The binder covers a mostly helical surface of UDP-N-acetylglucosamine kinase from the Microgenomates group, where nonpolar side chains lie among charged and polar ones beside a short loop. It is a minibinder of 70 residues in four helices. All structures and binding outcomes described here are computed, with none measured.

The target sequence, possibly one domain of the enzyme, is: MILFSGTAGSGKSFIAKRIEEKFKGIRINNDDIRDIFRDHIAPNYDLSQVDLQKLLIDYSKFLYKNISKINGFLILDSSMDRGFDMVEKTAETNKYKIFLIRLDLSEEILIKQIKQRIERDPEPYLLDLARQLEQHEKFSQRIVADYIISEQNFDRFENLFEEIDRRIN

The starting binder is: MDYKKYEEKYLKLSRSSRIQYHFLGLFDLAFIDDKEEAKQYVKFLIKAAKNDGFGDFEKAYRHFLKILNS

Co-folded model of the target and the binder:
């Protein structure tokens, strides 16, 4: 089970997609589900915010309930900074091997990448980044990652793939 | 986490930016599995939504808080 630690703008999905391509794994991305609800469900249905919240909660429960039933190479393309303990418990119960990748880009780079992605109104995303950075620091002090990605090694996939291959074999 | 410092930054956002921030919070809450962290975050979001008159967001957050306390 491949897990990520990092904030918005850290490149989790970029790395996760490369691992998915290399190992033919199953990638699950909660941001993809958020985007489906935002872009396709909410605009096309007359939903209250309470109904939308209920739908999102039911989906998250379904996902976590069924993640343990997935056989094969699993990639959780989401940040573990807020929920690692539940995922770790699930992996132990189902005898999954964990490989935790920490993404440590500088705040300057994170801000730049968020501004590039969010053209019209980056300010609410940048406020949320500040909260995420505090969570990421607290997580990093508590949990040791198996692999650390920074600006210096961000595109060094051969080393990452060798370390993943060593863990699964 | 002490959300008091984020309240000051939130108050600097325009009204449209605050609405987007609440949308981000609504989605993030659905995927937080640490109940104590989720309670701290949703209580902050409730206060912010109530103070700005975002009743629909406030109702959704109070629904989530009720689930967390059950």

Each candidate makes one or more swaps in the parent sequence, the best design so far, and is compared with it. Swaps always refer to the binder, and residues of the kinase are marked as the target's.

Candidate 1 is Y6M, in helix 1, where the tyrosine lies against target A130 and R131 and hydrogen-bonds to target E134 and the A130 backbone. The swap is predicted to be advantageous and is carried forward. M6 rests on target L127 and R131, while the binder's M1 backbone and Y21 gain hydrogen bonds to target E134 and D128, respectively. A slimmer, flexible side chain may let its neighbors settle more favorably.

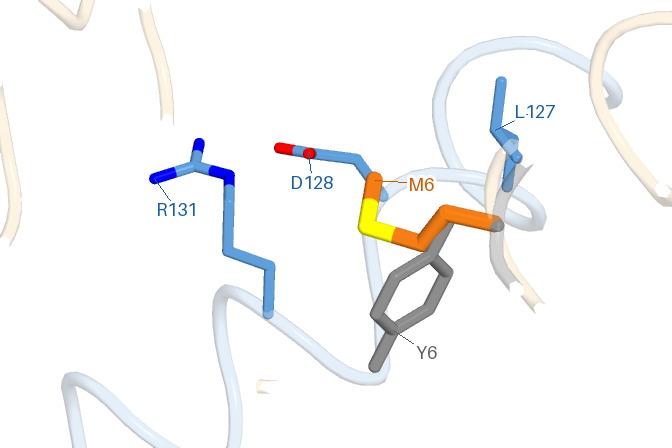
Overlay of Y6M near target L127, D128 and R131, with the old side chain gray, the new one orange and target residues blue. Dashes in these pictures mark polar contacts in a single prediction; the text follows the consensus of the predictions, so the two can differ.

Candidate 2 combines M6L/Y10I/Y21Q/D33L. M6, Y10 and Y21 all touch target L127, and D33, in the loop after helix 2, hydrogen-bonds to the backbone of target G83 and F84. The set is predicted to be severely damaging, and no reliable binding arrangement emerges. Leucine cannot make the aspartate's side-chain hydrogen bonds, and two rings leave the L127 patch, so either change could contribute.

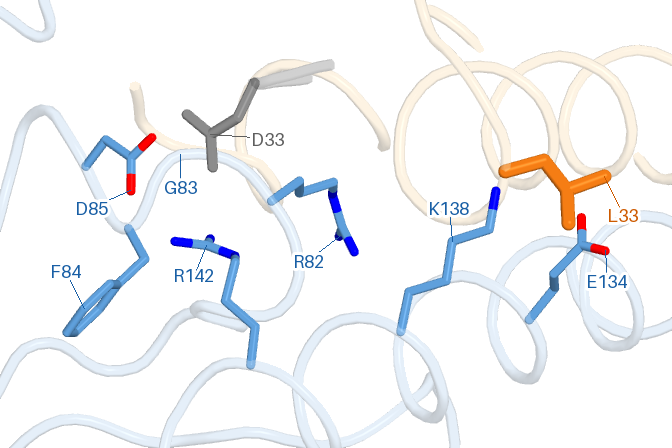
Overlay of D33L beside target R82, G83, F84 and D85.

Candidate 3 alters helix 2 with Q20R/Y21F/F27Y. Q20 grazes target D121 and P124, Y21 covers target P124, L127 and D128, and F27 meets target N30, R34 and L56. This candidate underperforms in silico by a wide margin. R20 forms a salt bridge with target D121 but approaches the like-charged target R120, while both rings keep most of their packing. Repulsion is a possible cost, though no swap is isolated.

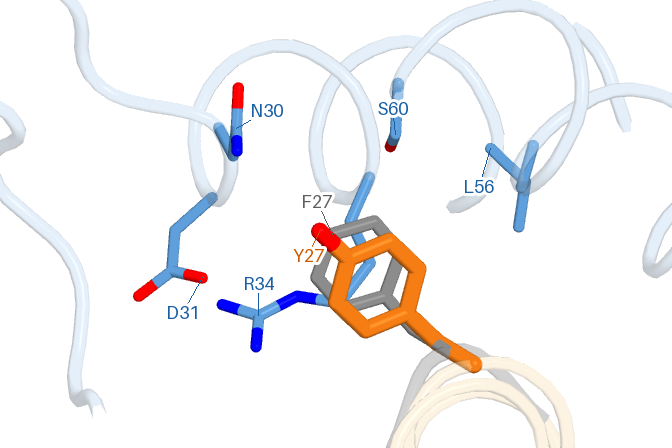
F27Y among target N30, R34, L56 and S60.

Candidate 4 carries F23N/I32M/D33E. F23 sits on target R38 and A42, I32 only brushes target R82, R131 and Q135, and D33 binds the backbone of target G83 and F84. Together the swaps are expected to enhance affinity, and all three enter the parent sequence. N23 still touches target R38, and M32 leans on target R82. E33 hydrogen-bonds to the backbone of target F84, D85 and M86, and its own backbone pairs with that of target R82. The longer acid plausibly reaches more of this loop's amides, despite the nearby negative charge of D85.

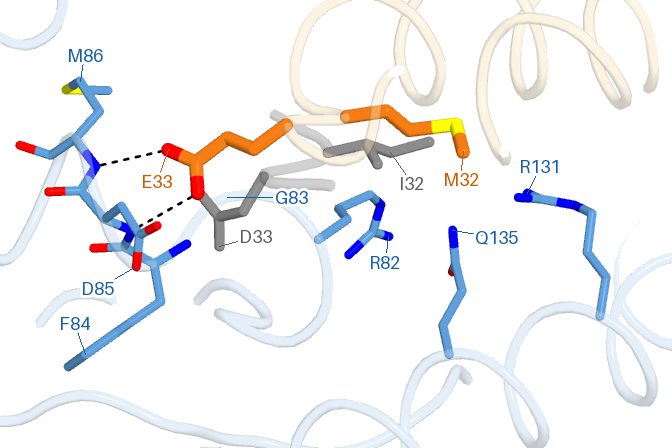
D33E and I32M along target R82 to M86.

Candidate 5 makes the single swap N23Y, at an asparagine that touches target R38. It is predicted to be tolerated, with no clear gain, and the parent sequence stands. Y23 reaches target A42 as well as R38, much as the original phenylalanine does. A ring here appears dispensable.

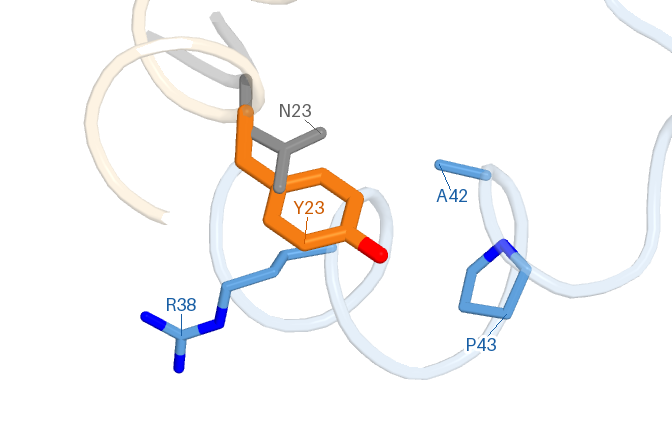
N23Y near target R38, A42 and P43.

Candidate 6 is Y41E, in helix 3, where the tyrosine rests against target R131. A large loss of affinity is predicted, and the binder finds no dependable placement. Although glutamate could in principle pair with arginine, the result suggests that the ring's broad surface matters more. The acid may also sit poorly near target D128.

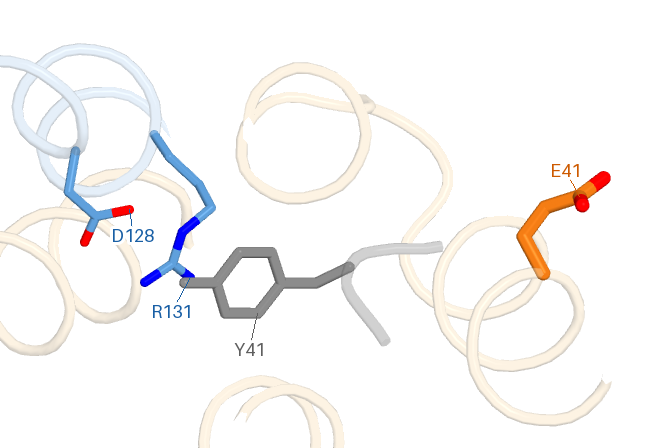
Overlay of Y41E near target D128 and R131.

Candidate 7 introduces Q20R/L24R/A30K/E33P. Q20 touches target P124, L24 lies on target R34, P124 and Y125, A30 meets target Q53, and E33 holds the target's R82 to M86 loop. The combination is expected to reduce affinity sharply, leaving the complex without a well-defined structure. Proline has neither a carboxylate nor a backbone NH to offer that loop. Three added positive charges on a face that meets target arginines may compound the loss.

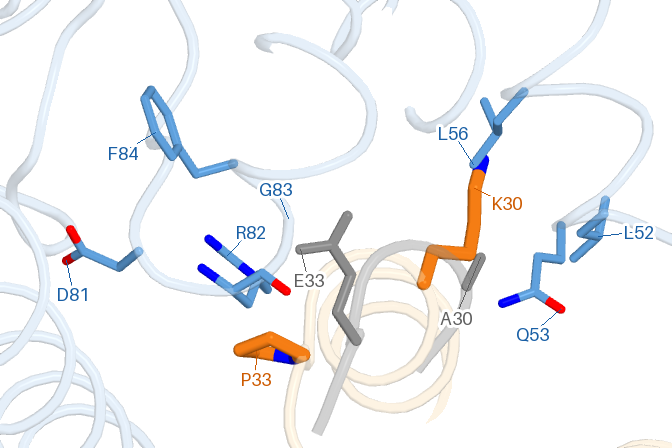
Overlay of E33P and A30K near target Q53, L56, R82 and G83.

Candidate 8 contains M1D/M6L/E33F/D56E. M1 contacts target A130, R131 and E134, M6 now only skims target L127, D128 and R131, E33 binds the loop backbone, and D56 in helix 4 lies near the like-charged target D46. The candidate underperforms badly in silico, and the binder shifts position. D1 and E56 make no lasting contact, L6 meets target L127 and R131, and F33 moves onto target S60, Y64 and M86. That new packing probably fails to replace the contacts lost at positions 1 and 33.

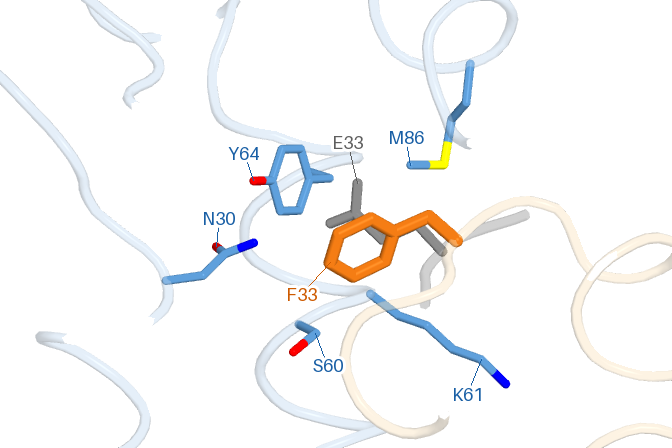
Overlay of E33F near target S60, K61, Y64 and M86.

Candidate 9 is Q20F/F27L/F31L/E33L. Q20 touches target P124, F27 lies against target R34, F37 and L56, F31 meets target L56 and R82, and E33 hydrogen-bonds to the loop. These swaps are predicted to be highly damaging, and no convincing complex forms. Smaller side chains at 27 and 31 may leave gaps, while L33 again removes the acid.

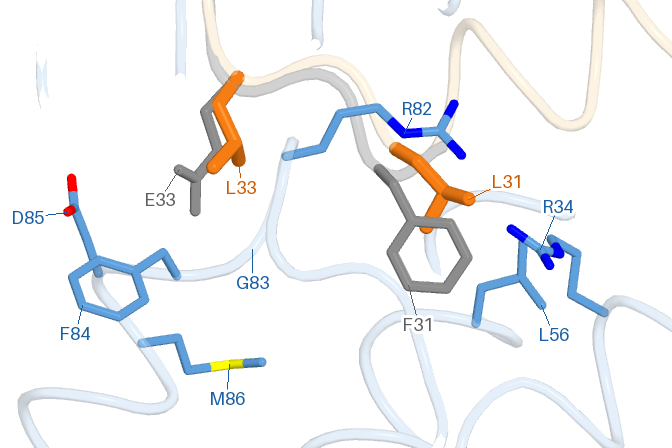
E33L and F31L near target L56 and R82 to M86.

Candidate 10 makes F27Y alone, adding a hydroxyl to the ring that contacts target R34, F37 and L56. Predicted affinity is essentially unchanged, and the swap is not adopted. Y27 keeps only the contact with target R34, so the site seems to accept either ring. This swap is therefore unlikely to explain candidate 3 by itself.

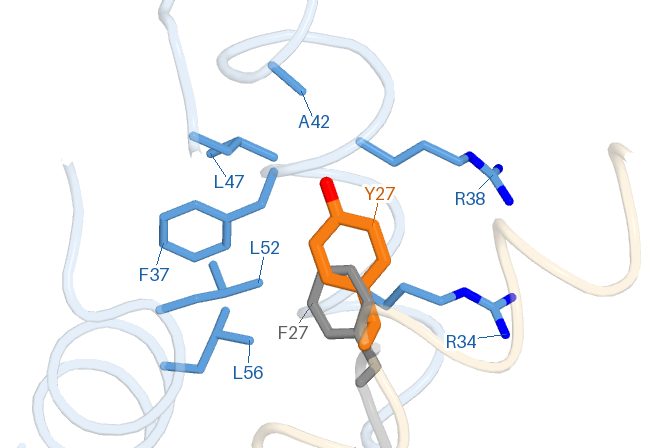
F27Y beside target R34, F37 and L56.

Candidate 11 brings together M1R/L24F/L29V. M1 lies on target A130 and R131, L24 sits among target R34, P124 and Y125, and L29 in helix 2 has only a glancing contact with target Q53. It falls far below the parent sequence in silico, with no trustworthy placement. R1 could be repelled by target R131, F24 could be too bulky, and branched valine suits a helix less well than leucine. These explanations cannot be separated.

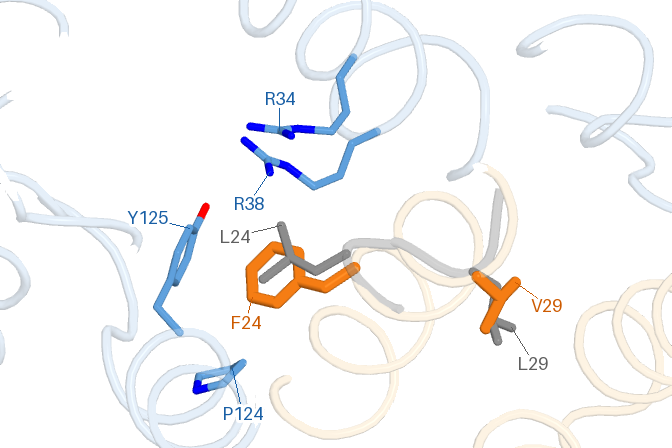
L24F and L29V with target R34, R38, P124 and Y125.

Candidate 12 comprises N23Q/A30N/F31W/E33D. N23 touches target R38, A30 meets target Q53, F31 contacts target L56 and R82, and E33 binds the loop. The set is predicted to be tolerated but offers no advantage, so the parent sequence remains. Q23 keeps its contact, the binder's N30 meets target L56, and W31 spreads over target S60, Y64 and M86. D33 preserves the loop hydrogen bonds except the one to target M86. Retaining a ring at 31 and an acid at 33 probably keeps the interface intact.

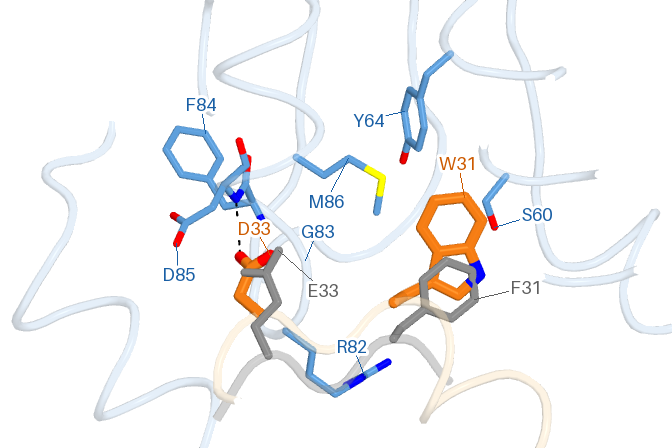
E33D and F31W near target S60, Y64 and R82 to M86.

Candidate 13 is F27Y/E37D/Q40A/H63Y. F27 contacts target R34, F37 and L56, and E37 in helix 3 forms a salt bridge with target K138. Neither Q40 in helix 3 nor H63 in helix 4 touches the target consistently. This candidate outperforms in silico and becomes the parent sequence. Y27 hydrogen-bonds to the backbone of target N30, D37 keeps the salt bridge, A40 stays clear, and Y63 lands on target V50 and K54. Since F27Y alone is neutral, the gain may come from the new helix 4 contact or from the swaps acting together.

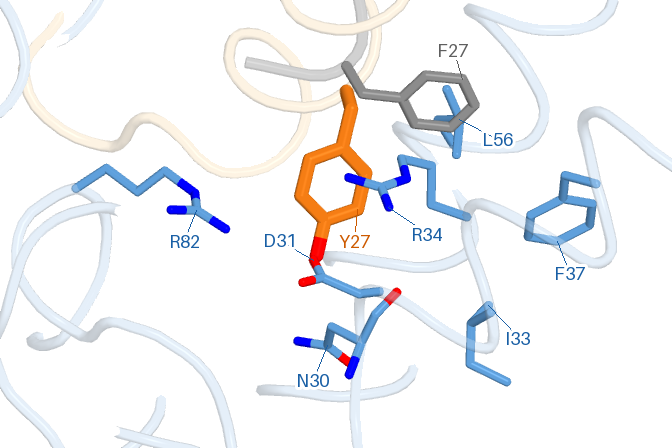
F27Y among target N30, R34, F37 and L56.

Candidate 14 carries L24Q/D28E/E33Q/K59Y. L24 rests on target P124 and Y125, D28 in helix 2 forms salt bridges with target R82 and R131, E33 binds the loop, and K59 in helix 4 grazes target V50. The swaps are expected to reduce affinity. Q24 loses target P124, although E28 keeps both salt bridges and Y59 touches target V50. Q33 still hydrogen-bonds to the loop, but a neutral amide may hold it less firmly than a carboxylate. Weaker nonpolar packing at 24 is another possible cause.

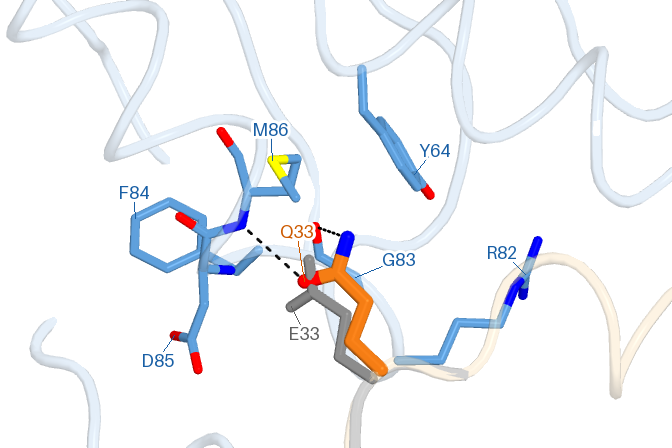
E33Q beside target Y64 and R82 to M86.

Candidate 15 makes M1Y at the N-terminus, where methionine lies on target A130, R131 and E134 and hydrogen-bonds to E134 through its backbone. The swap is predicted to be damaging. Y1 retains all these interactions, so the contacts do not explain the decline.

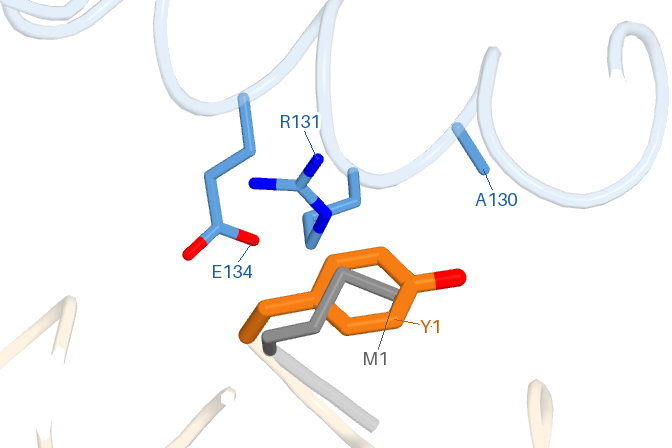
M1Y near target A130, R131 and E134.

Candidate 16 combines L13D/L24Y/A60N/I67T. L13, in the loop after helix 1, touches target E123 and L127, and L24 meets target P124 and Y125. In helix 4, A60 contacts target Q49 and V50, and I67 brushes target I57. Affinity is expected to drop steeply, and the binder has no settled placement. D13 would put an acid beside target E123, and Y24 may crowd its site, as suspected for F24.

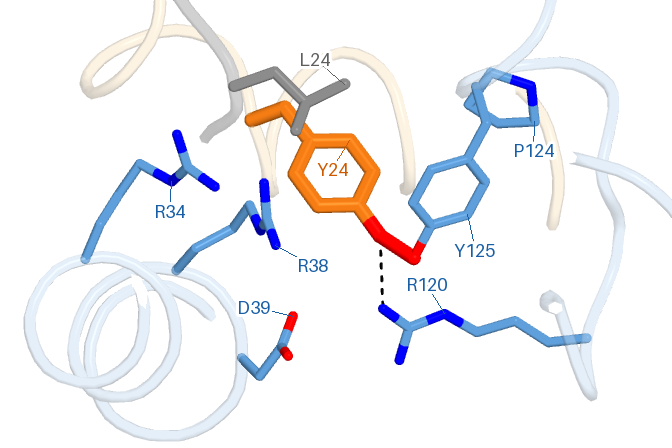
L24Y near target R34, R38, P124 and Y125.

Candidate 17 introduces M1D/F31R/K59I/Y63L. M1 lies on target A130, R131 and E134, and F31 nestles among target N30, Y59, S60, Y64 and R82. The binder's K59 skims target V50, and Y63 covers target V50 and K54. The candidate underperforms greatly in silico and yields no reliable complex. R31 would bring positive charge into a partly aromatic site beside target R82, and D1 would approach target E134; either could be costly.

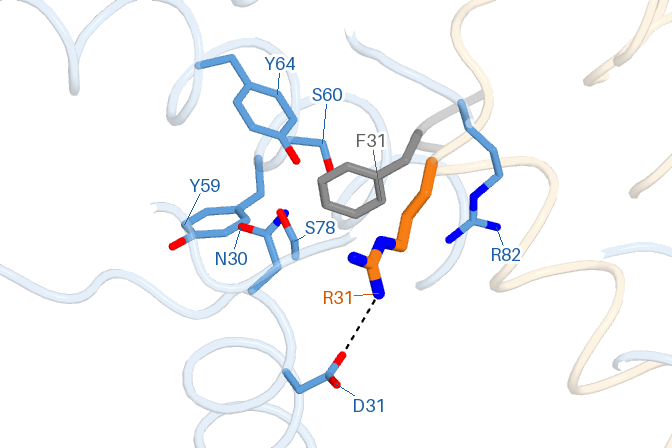
F31R among target N30, Y59, S60, Y64 and R82.

Candidate 18 is Y21F/D52A/Y63E/K66D. Y21 covers target P124, L127 and D128, and Y63 touches target V50 and K54, while D52 in helix 3 and K66 in helix 4 make no steady contact. The set is predicted to be advantageous and is carried forward. F21 keeps the same packing, and its hydroxyl is probably not missed because the bond to target D128 is already absent in the parent sequence. E63 forms a salt bridge with target K54, N23 gains hydrogen bonds to target Q49 and Q53, and A52 and D66 stay out of contact. Better charge pairing along helix 4 is a plausible, though unisolated, cause.

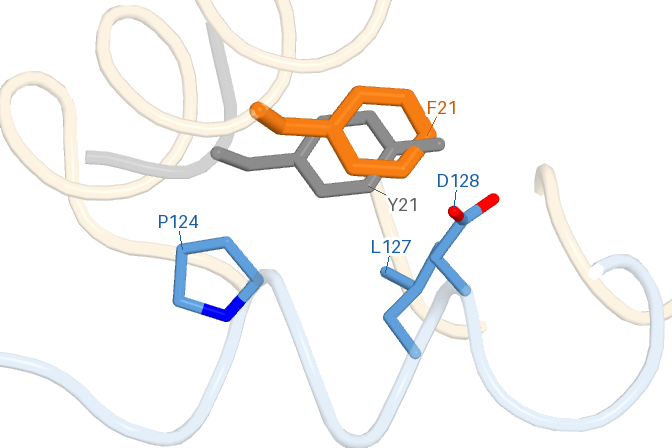
Y21F against target P124, L127 and D128.

Candidate 18 is the best design overall, with a confidently modelled interface and a large predicted improvement over the start. It retains Y6M/Y21F/F23N/F27Y/I32M/D33E/E37D/Q40A/D52A/H63E/K66D.

Its sequence is: MDYKKMEEKYLKLSRSSRIQFHNLGLYDLAFMEDKEDAKAYVKFLIKAAKNAGFGDFEKAYREFLDILNS

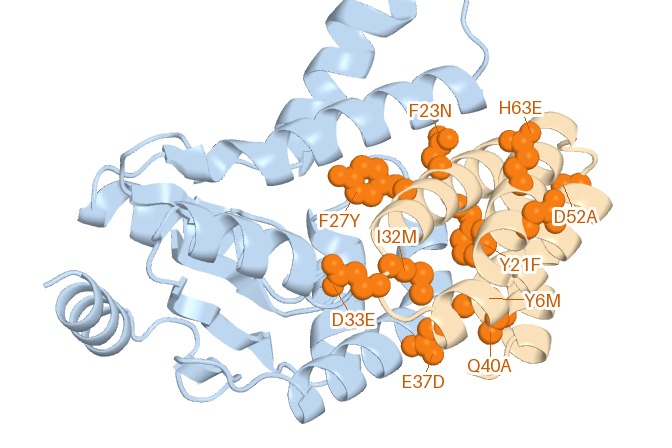
The whole final complex, with the target pale blue, the binder pale orange and side chains that differ from the start as orange spheres.

The predictions favor a binder whose helix 2 supplies the central packing. This means an aromatic ring at 21 over target P124 and L127, leucine at 24 on target P124 and Y125, and rings at 27 and 31, which finish near target S60. Tyrosine or phenylalanine serves at 27, tryptophan appears acceptable at 31, and position 23 is permissive. At the flank, the models prefer methionine at 1 and 6 and tyrosine at 41, around target L127, A130 and R131.

Acids complete the modelled interface: position 28 pairs with target R82 and R131, 37 with target K138, and 63 with target K54, while glutamate or aspartate at 33 binds the backbone of the target's R82 to M86 loop. Single swaps argue against glutamate at 41 and tyrosine at 1. Less certainly, because the evidence comes from combined swaps, the predictions disfavor removing the acid at 33, replacing leucine at 24, shrinking the rings at 27 and 31, and placing arginine at 1, 20 or 31 near the target's own arginines.